# Side-chain swaps in a nanobody against a RelE/ParE family toxin

The target is a type II toxin-antitoxin system RelE/ParE family toxin from the Rhizobium/Agrobacterium group.

Target sequence: MIVIIKPAARSDILRQVDYYGGIGLRDIGERFLVSVQSSIDVLTTAPLGGSPRYFADEELLGLRSWPVKSFEAFRIYYIPQDDRLIVVRVLHGRRDVEGIFDEDPDADH

Starting nanobody, numbered sequentially along the chain: QVQLQESGGGLVQAGGSLRLSCAASGSISSKYGMTWYRQAPGKQREWVATMSSRGNTGYASSVEGRFTLSRDNAKNTVYLQMNSLKPEDTAVYYCNLEQGNKQYWGQGTQVTVSS

Here is the predicted structure of the unmutated complex.
């Protein structure tokens, strides 16, 4: 299964790694990255294991969420499609996820 | 071609333990993933636990801390150790093997947990 990490997901991951590094927890930042990679590996083995998520945007059809191992406050949002696993976002569960996914870039905030 | 055989199901009292086995035979590569699913009557099939071909594991929140995967590579068998069983764990448990972007299913084993 081919893993495609969208730019927003890559930024989510790096932002969190940089956050840990900036508060003197570089070793935790490294563990977070490893945990994301490990969780994605499990998802390529069982792509339908995650919880289905439903949003109005048709580009999110088939979206699922999956907790990051050892960092379960974070969830991987992904779409399994044919031979591809598309990682859309990696977000903290306390974030307004519905606001993040339902906001149209063209809509007034 | 791959065939899977689940075993180890049965009737057990709440709080008890069972160990499920999923034995693979046929054209098995040295690198395969194995997943356990379960399906209770009237419910959709639910993911339980996965061991990837790299040995990474994942568990559903409902079973984490109680269920443990292990693998015997010499026997091409993956085990699901189920401890502290609850009536909610009652289901048919299915194993699934992944290799080369193909998925193979067993026929399932019944687990029944009485109060």
């Amino acid at each position: 299964m081919i893993v495609i990490i969208k730019p927003a997901a890559r930024s989510d991951i790096l932002r969190q790694v940089d956050y840990y590094g900036g508060i003197g927890l570089r070793d935790i930042g490294e563990r977070f990255l490893v945990s994301v990679q490990s969780s994605i590996d499990v998802l390529t083995t069982a792509p339908l294991g995650g919880s289905p998520r439903y949003f109005a945007d048709e580009e999110l059809l088939g979206l699922r969420s999956w907790p990051v191992k050892s960092f379960e406050a974070f969830r991987i949002y992904y779409i399994p499609q044919d031979d591809r696993l598309i990682v859309v976002r990696v977000l903290h569960g306390r974030r307004d996820v519905e606001g993040i996914f339902d906001e149209d870039p063209d809509a007034d905030h | 071609q791959v065939q899977l055989q689940e075993s180890g199901g049965g009737l057990v009292q709440a709080g008890g333990s069972l160990r499920l086995s999923c034995a693979a035979s046929g054209s098995i590569s040295s690198k395969y993933g194995m997943t356990w699913y379960r399906q209770a009557p009237g419910k959709q099939r639910e993911w339980v636990a996965t061991m990837s071909s790299r040995g990474n594991t994942g568990y559903a929140s409902s079973v984490e801390g109680r269920f443990t995967l292990s693998r015997d590579n010499a026997k091409n068998t993956v085990y699901l150790q189920m401890n502290s069983l609850k009536p909610e764990d009652t289901a048919v448990y299915y194993c699934n093997l992944e290799q080369g972007n193909k998925q193979y299913w067993g026929q399932g084993t019944q687990v029944t947990v009485s109060s």

Every structure and binding outcome here comes from computation, and none has been measured.

## The CDR loops and the target's Met1, Asp41 and Thr45

Round 1. Assume M51Q and N101Y are introduced into the starting design, the current lead. Is binding predicted to drop?

Prediction: No, it stays about level. Binder position 51, in CDR2, only grazes the target's Thr45 as either Met or Gln. In CDR3, Asn101 hydrogen-bonds to the backbone of the target's Met1, whereas Tyr101 rests against that residue. The trade brings no net gain, so neither swap is kept.

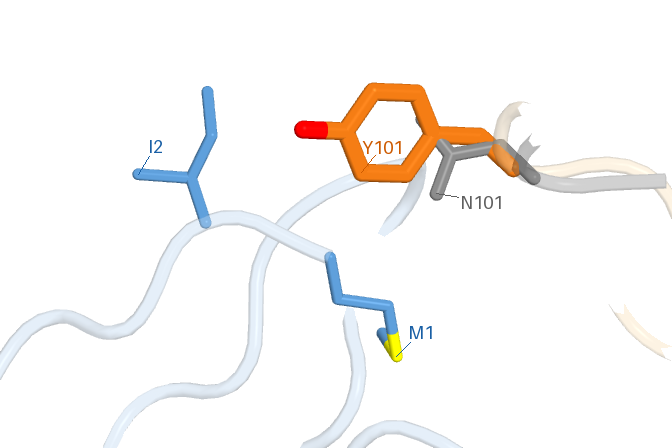
N101Y beside the target's Met1 and Ile2, with the old side chain gray, the new one orange and target residues blue. These views use one predicted model apiece and draw its polar contacts as dashes; the text counts only contacts that most of the models share.

Round 2. Up, down or flat: how do G33Y and N56S together affect predicted binding?

Prediction: Sharply down, with no reliable placement of the nanobody. In the lead, CDR1's Gly33 brushes the target's Thr45, and CDR2's Asn56 hydrogen-bonds to the target's Ser38 and Asp41. Tyrosine may crowd the first site, and serine may be too short for the second, but their effects cannot be separated.

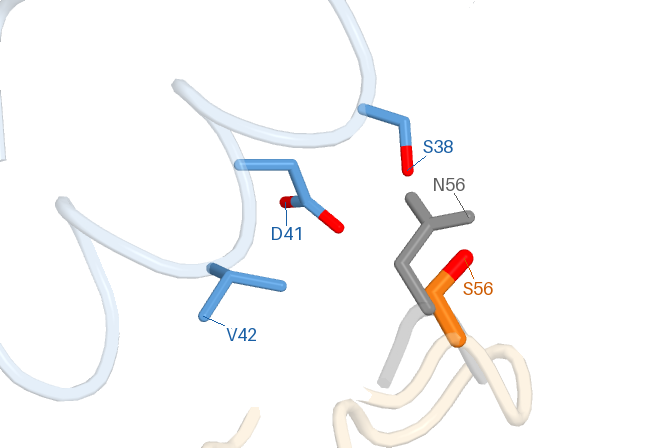
N56S, laid onto the lead's pose, near the target's Ser38, Asp41 and Val42.

Round 3. Is the N56E variant predicted to bind more strongly?

Prediction: No, it appears to bind far more weakly, and its pose is uncertain. Asparagine's amide can donate a hydrogen bond to the target's Asp41. Glutamate cannot, and it probably brings repulsion between negative charges too.

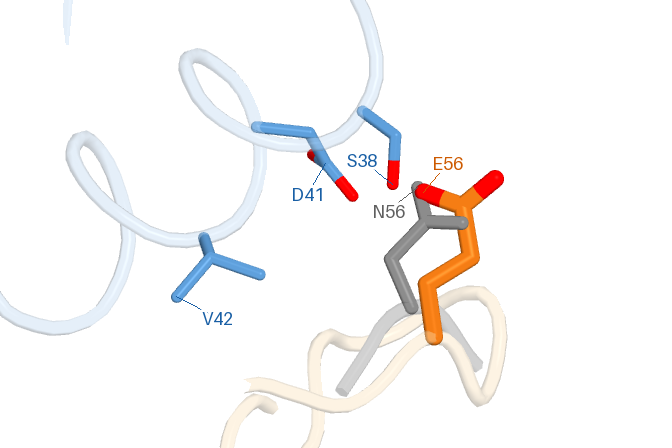
N56E, overlaid on the lead's pose, with the target's Ser38, Asp41 and Val42.

Round 4. Would the G33P variant beat the current lead at binding?

Prediction: Probably not; it falls far short and has no dependable pose. Gly33's faint contact with the target's Thr45 hardly explains this. Glycine takes little room and permits backbone angles that proline forbids, so CDR1 may need its smallness or flexibility.

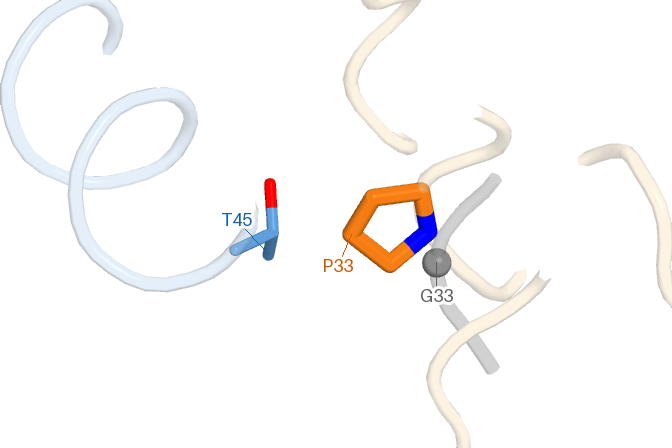
G33P next to the target's Thr45.

Round 5. What is the expected outcome of N56G with E98V, relative to the current lead?

Prediction: Likely impaired, with the binding geometry left in doubt. Glycine has no side chain to bond with the target's Ser38 and Asp41, while CDR3's Glu98 has only a glancing contact with the target's Thr45 to lose. That makes N56G the likelier cause, though it is not tested alone.

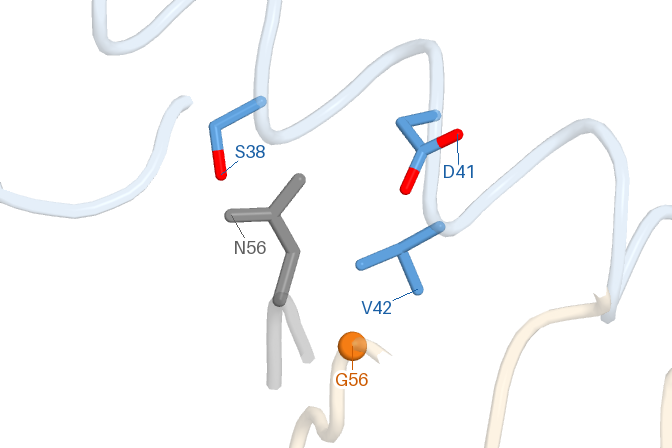
N56G near the target's Ser38, Asp41 and Val42.

Round 6. How does predicted affinity change with S52N?

Prediction: It falls steeply, and no trustworthy pose emerges. The binder's Ser52, in CDR2, sits against the target's Asp41 and hydrogen-bonds to it. Asparagine can also donate hydrogen bonds, so the difficulty is probably its larger size or different geometry.

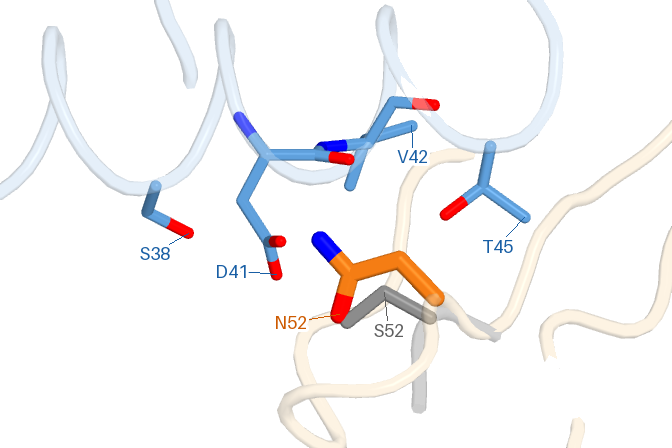
S52N, placed on the lead's pose, among the target's Ser38, Asp41, Val42 and Thr45.

Round 7. Suppose N56D is introduced. Is binding predicted to drop?

Prediction: Yes, greatly, and the complex cannot be modelled with confidence. Aspartate is nearly the same shape as asparagine, but presents a negative charge to the target's Asp41 in place of a donor. This suggests that shape alone is not enough at position 56.

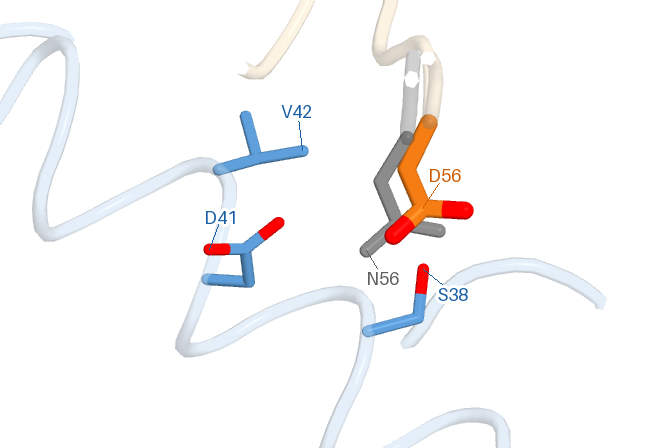
N56D, laid onto the lead's pose, beside the target's Ser38, Asp41 and Val42.

Round 8. Does Q103T send predicted binding up, down or leave it flat?

Prediction: Down, with an uncertain pose. CDR3's Gln103 only skims the target's Thr45 and Pro47, so the contacts offer little explanation. A shorter, branched side chain might alter how the loop sits.

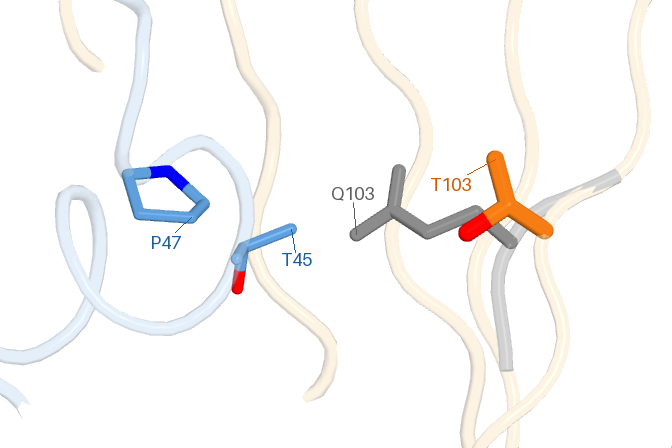
Q103T near the target's Thr45 and Pro47.

## CDR2 and its surroundings

Round 9. Is the R54K variant predicted to bind more strongly?

Prediction: No, it appears comparable. The binder's Arg54 lies against the target's Asp41, and Lys54 does the same. Both are long and positively charged, which plausibly suits an acidic neighbor. The lead keeps arginine.

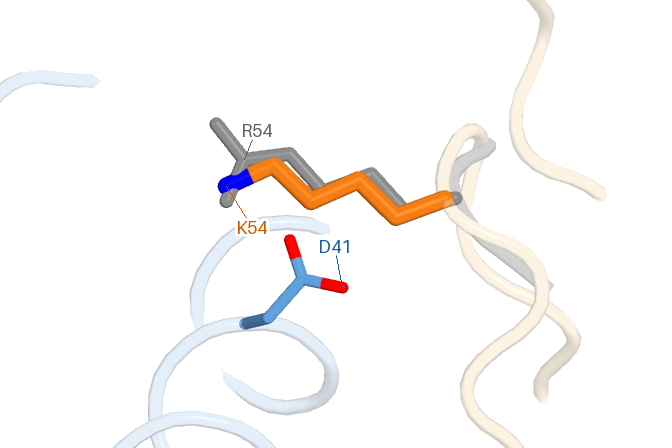
R54K beside the target's Asp41.

Round 10. If a variant with T35R and S53Y were built, would it beat the current lead?

Prediction: Probably not; it falls well short, without a credible pose. In the lead, CDR1's Thr35 nestles against the target's Ala46, and CDR2's Ser53 just reaches the target's Thr45. Both swaps add considerable bulk, and either could be responsible.

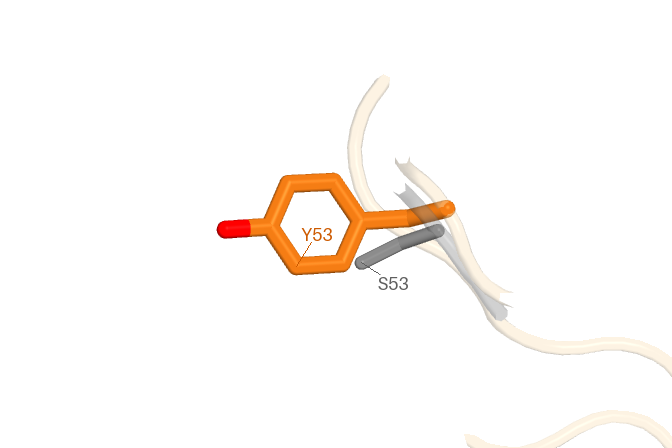
S53Y, overlaid on the lead's pose, with no target residue close enough to be drawn.

Round 11. What binding outcome is expected for N56F against the current lead?

Prediction: Likely much impaired, and the nanobody's position is unresolved. Phenylalanine offers a large nonpolar ring where the target's Ser38 and Asp41 have a hydrogen-bonding partner in the lead. Avoiding negative charge is apparently not sufficient here.

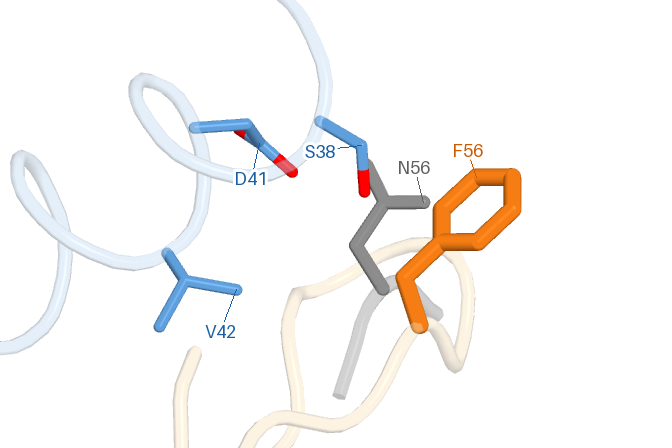
N56F, placed on the lead's pose, near the target's Ser38, Asp41 and Val42.

Round 12. What happens to predicted affinity with S53T and N56F together?

Prediction: It falls a long way, again without a reliable pose. N56F alone gives a similar loss, so this round says little about threonine at position 53, on the edge of the target's Thr45, except that it provides no rescue.

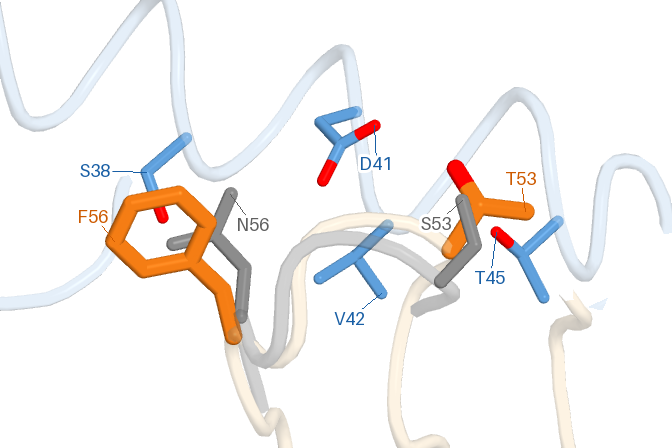
N56F and S53T, laid onto the lead's pose, with the target's Ser38, Asp41, Val42 and Thr45.

Round 13. Assume G55D and G58Q are introduced. Is binding predicted to drop?

Prediction: No, it rises greatly, and this variant becomes the current lead. Where CDR2's Gly58 only brushes the target's Val42, Gln58 fits against the target's Val42, Trp66 and Lys69. It also hydrogen-bonds to Trp66 and to the backbone of the target's Pro67. Glutamine seems to fill unused space with its stem while its amide finds polar partners.

Binder position 55 has no steady target contact as Gly or Asp. The contacts therefore point to Gln58, although neither swap is isolated and both carry forward. Elsewhere, the binder's Glu98 settles against the target's Thr45, and the binder's Thr50 loses contact with the target's Ala46.

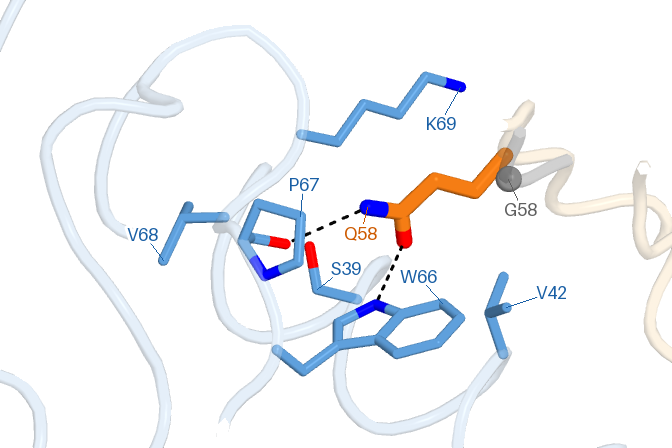
G58Q among the target's Ser39, Val42, Trp66, Pro67, Val68 and Lys69.

Round 14. Up, down or flat: what does S53P do to predicted binding?

Prediction: Down. Pro53 grazes the target's Thr45 just as serine does, and the binder's Arg54 even regains closer contact with the target's Asp41. The contacts do not account for the loss, though proline may strain CDR2 next to Ser52.

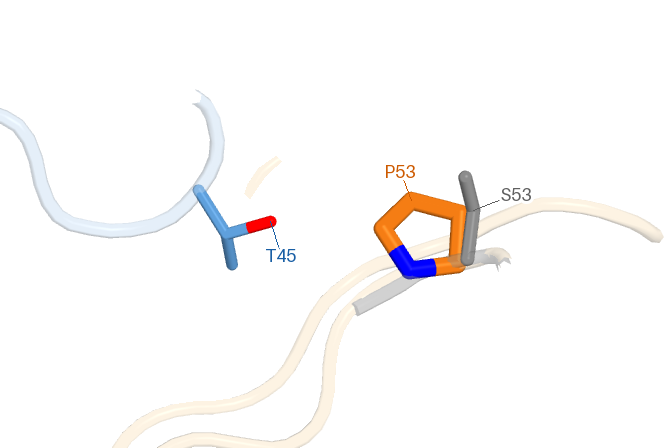
S53P near the target's Thr45.

Round 15. Is the variant with T57L and Q58V predicted to bind more strongly?

Prediction: No, it appears far weaker, with no convincing pose. Valine lacks the reach and the amide that Gln58 uses at the target's Trp66 and Pro67. The binder's Thr57 bonds to the target's Lys69 through its backbone, which leucine could in principle still do. Q58V is thus the stronger suspect, but T57L may contribute.

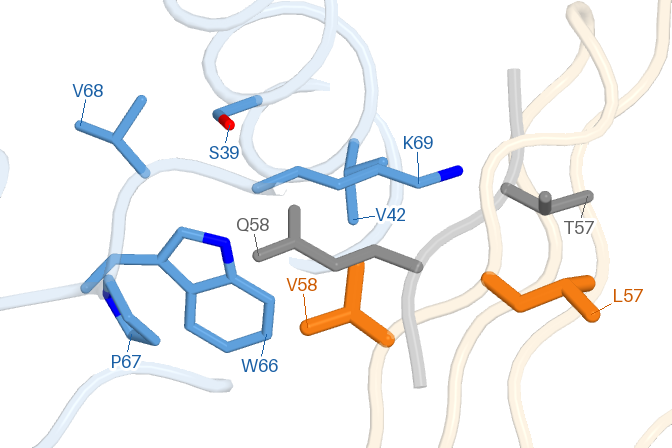
Q58V and T57L beside the target's Ser39, Val42, Trp66, Pro67, Val68 and Lys69.

## CDR2 and CDR3 around the target's Thr45 and Pro47

Round 16. Would a variant with T57S and E98R beat the current lead?

Prediction: Probably not; the two are about even. Ser57 keeps the backbone hydrogen bond to the target's Lys69. Arg98 retains glutamate's contact with the target's Thr45 and adds the target's Pro47. The binder's Arg54 gains contact with the target's Asp41, while its Asn101 loses the bond to the target's Met1. These changes may offset one another, and neither swap is kept.

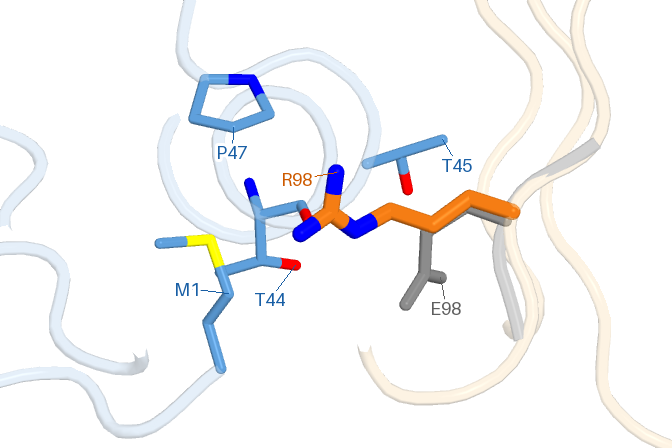
E98R near the target's Met1, Thr44, Thr45 and Pro47.

Round 17. What is the expected outcome of R54K with E98V, relative to the current lead?

Prediction: Likely comparable, so the lead stands. Lys54 meets the target's Asp41 more fully than Arg54 does, but the short Val98 only skims the target's Thr44, Thr45 and Pro47. The binder's Thr50 recovers its contact with the target's Ala46, and Asn101 again loses its bond to Met1. Valine's apparent tolerance here supports suspecting N56G in round 5.

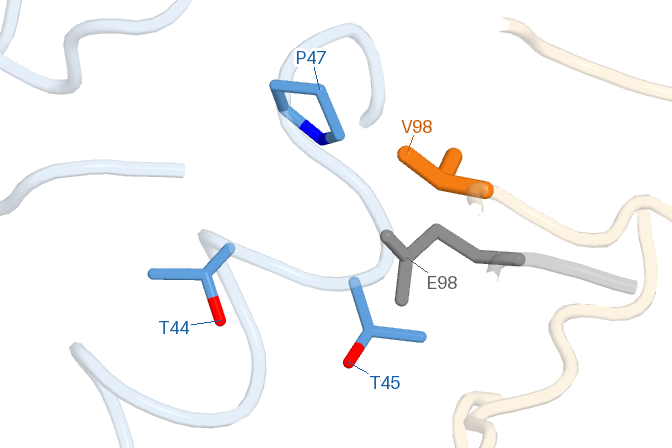
E98V beside the target's Thr44, Thr45 and Pro47.

Round 18. How does predicted affinity respond to S52E with Q58V?

Prediction: It falls heavily, leaving no dependable pose. Glu52 would put a larger, negative side chain where serine bonds to the target's Asp41. Val58 would give up the side-chain bonds to the target's Trp66 and Pro67. Either could explain the loss.

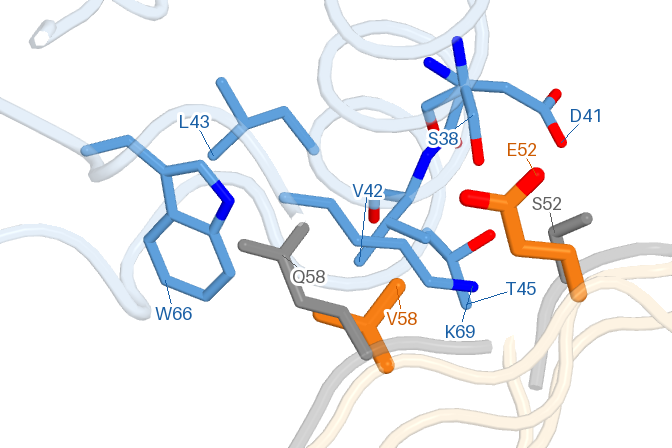
Q58V and S52E, overlaid on the lead's pose, with the target's Ser38, Asp41, Val42, Leu43, Thr45, Trp66 and Lys69.

Round 19. Suppose E98L is introduced. Is binding predicted to drop?

Prediction: No, it rises, and the swap joins the lead. Whereas Glu98 leans on the target's Thr45, Leu98 lies against the target's nonpolar Met1 and Pro47. The binder's Asn101 exchanges its hydrogen bond to Met1 for contact with the target's Asp83. Leucine probably combines the reach that valine lacks with a nonpolar tip, which glutamate and arginine lack.

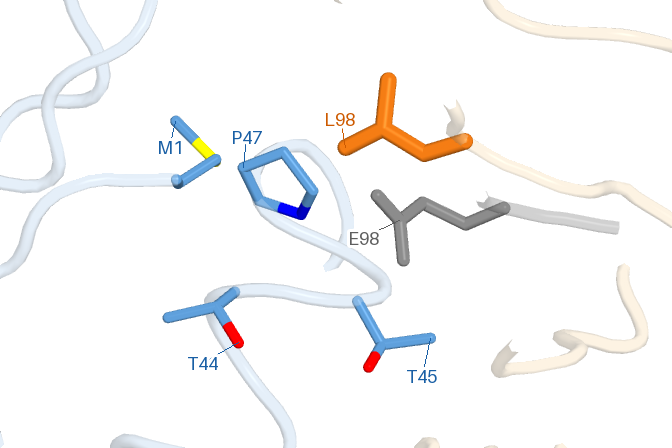
E98L among the target's Met1, Thr44, Thr45 and Pro47.

## What this target wants from a binder

The best design overall carries G55D, G58Q and E98L. Its interface is modelled with confidence, and it is predicted to bind far better than the starting nanobody.

Final sequence: QVQLQESGGGLVQAGGSLRLSCAASGSISSKYGMTWYRQAPGKQREWVATMSSRDNTQYASSVEGRFTLSRDNAKNTVYLQMNSLKPEDTAVYYCNLLQGNKQYWGQGTQVTVSS

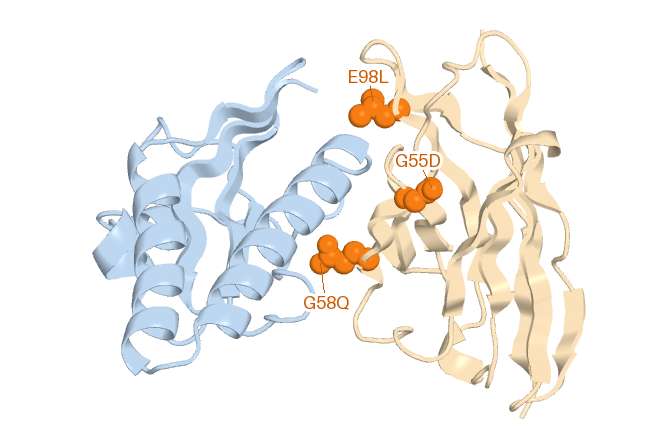
The whole final complex, with the target pale blue, the binder pale orange and the side chains that differ from the start as orange spheres.

The predictions favor an interface centered on CDR2. The target's Asp41 is best served by compact, neutral hydrogen-bond donors: the binder's Ser52 and Asn56, the latter also touching the target's Ser38. At binder position 58 they favor glutamine, long enough to lie along the target's Val42, Trp66 and Lys69 and able to bond to Trp66 and the Pro67 backbone. In CDR3, they favor the nonpolar Leu98 against the target's Met1 and Pro47.

Supporting contacts come from the binder's Thr35 on the target's Ala46, Trp47 on Gly49 and Trp66, and Thr50 on Val42 and Thr45. Binder position 57 holds the target's Lys69 through its backbone and appears to accept Thr or Ser, while position 54 accepts Arg or Lys. The binder's Glu64 remains near the target's like-charged Glu72, a pairing no swap tests.

The predictions argue against acidic or aromatic side chains at binder position 56, enlarging Ser52, proline at 33 or 53, and threonine at 103. Valine at 58 and added bulk at 33, 35 or 53 also look risky, though that evidence comes from paired swaps.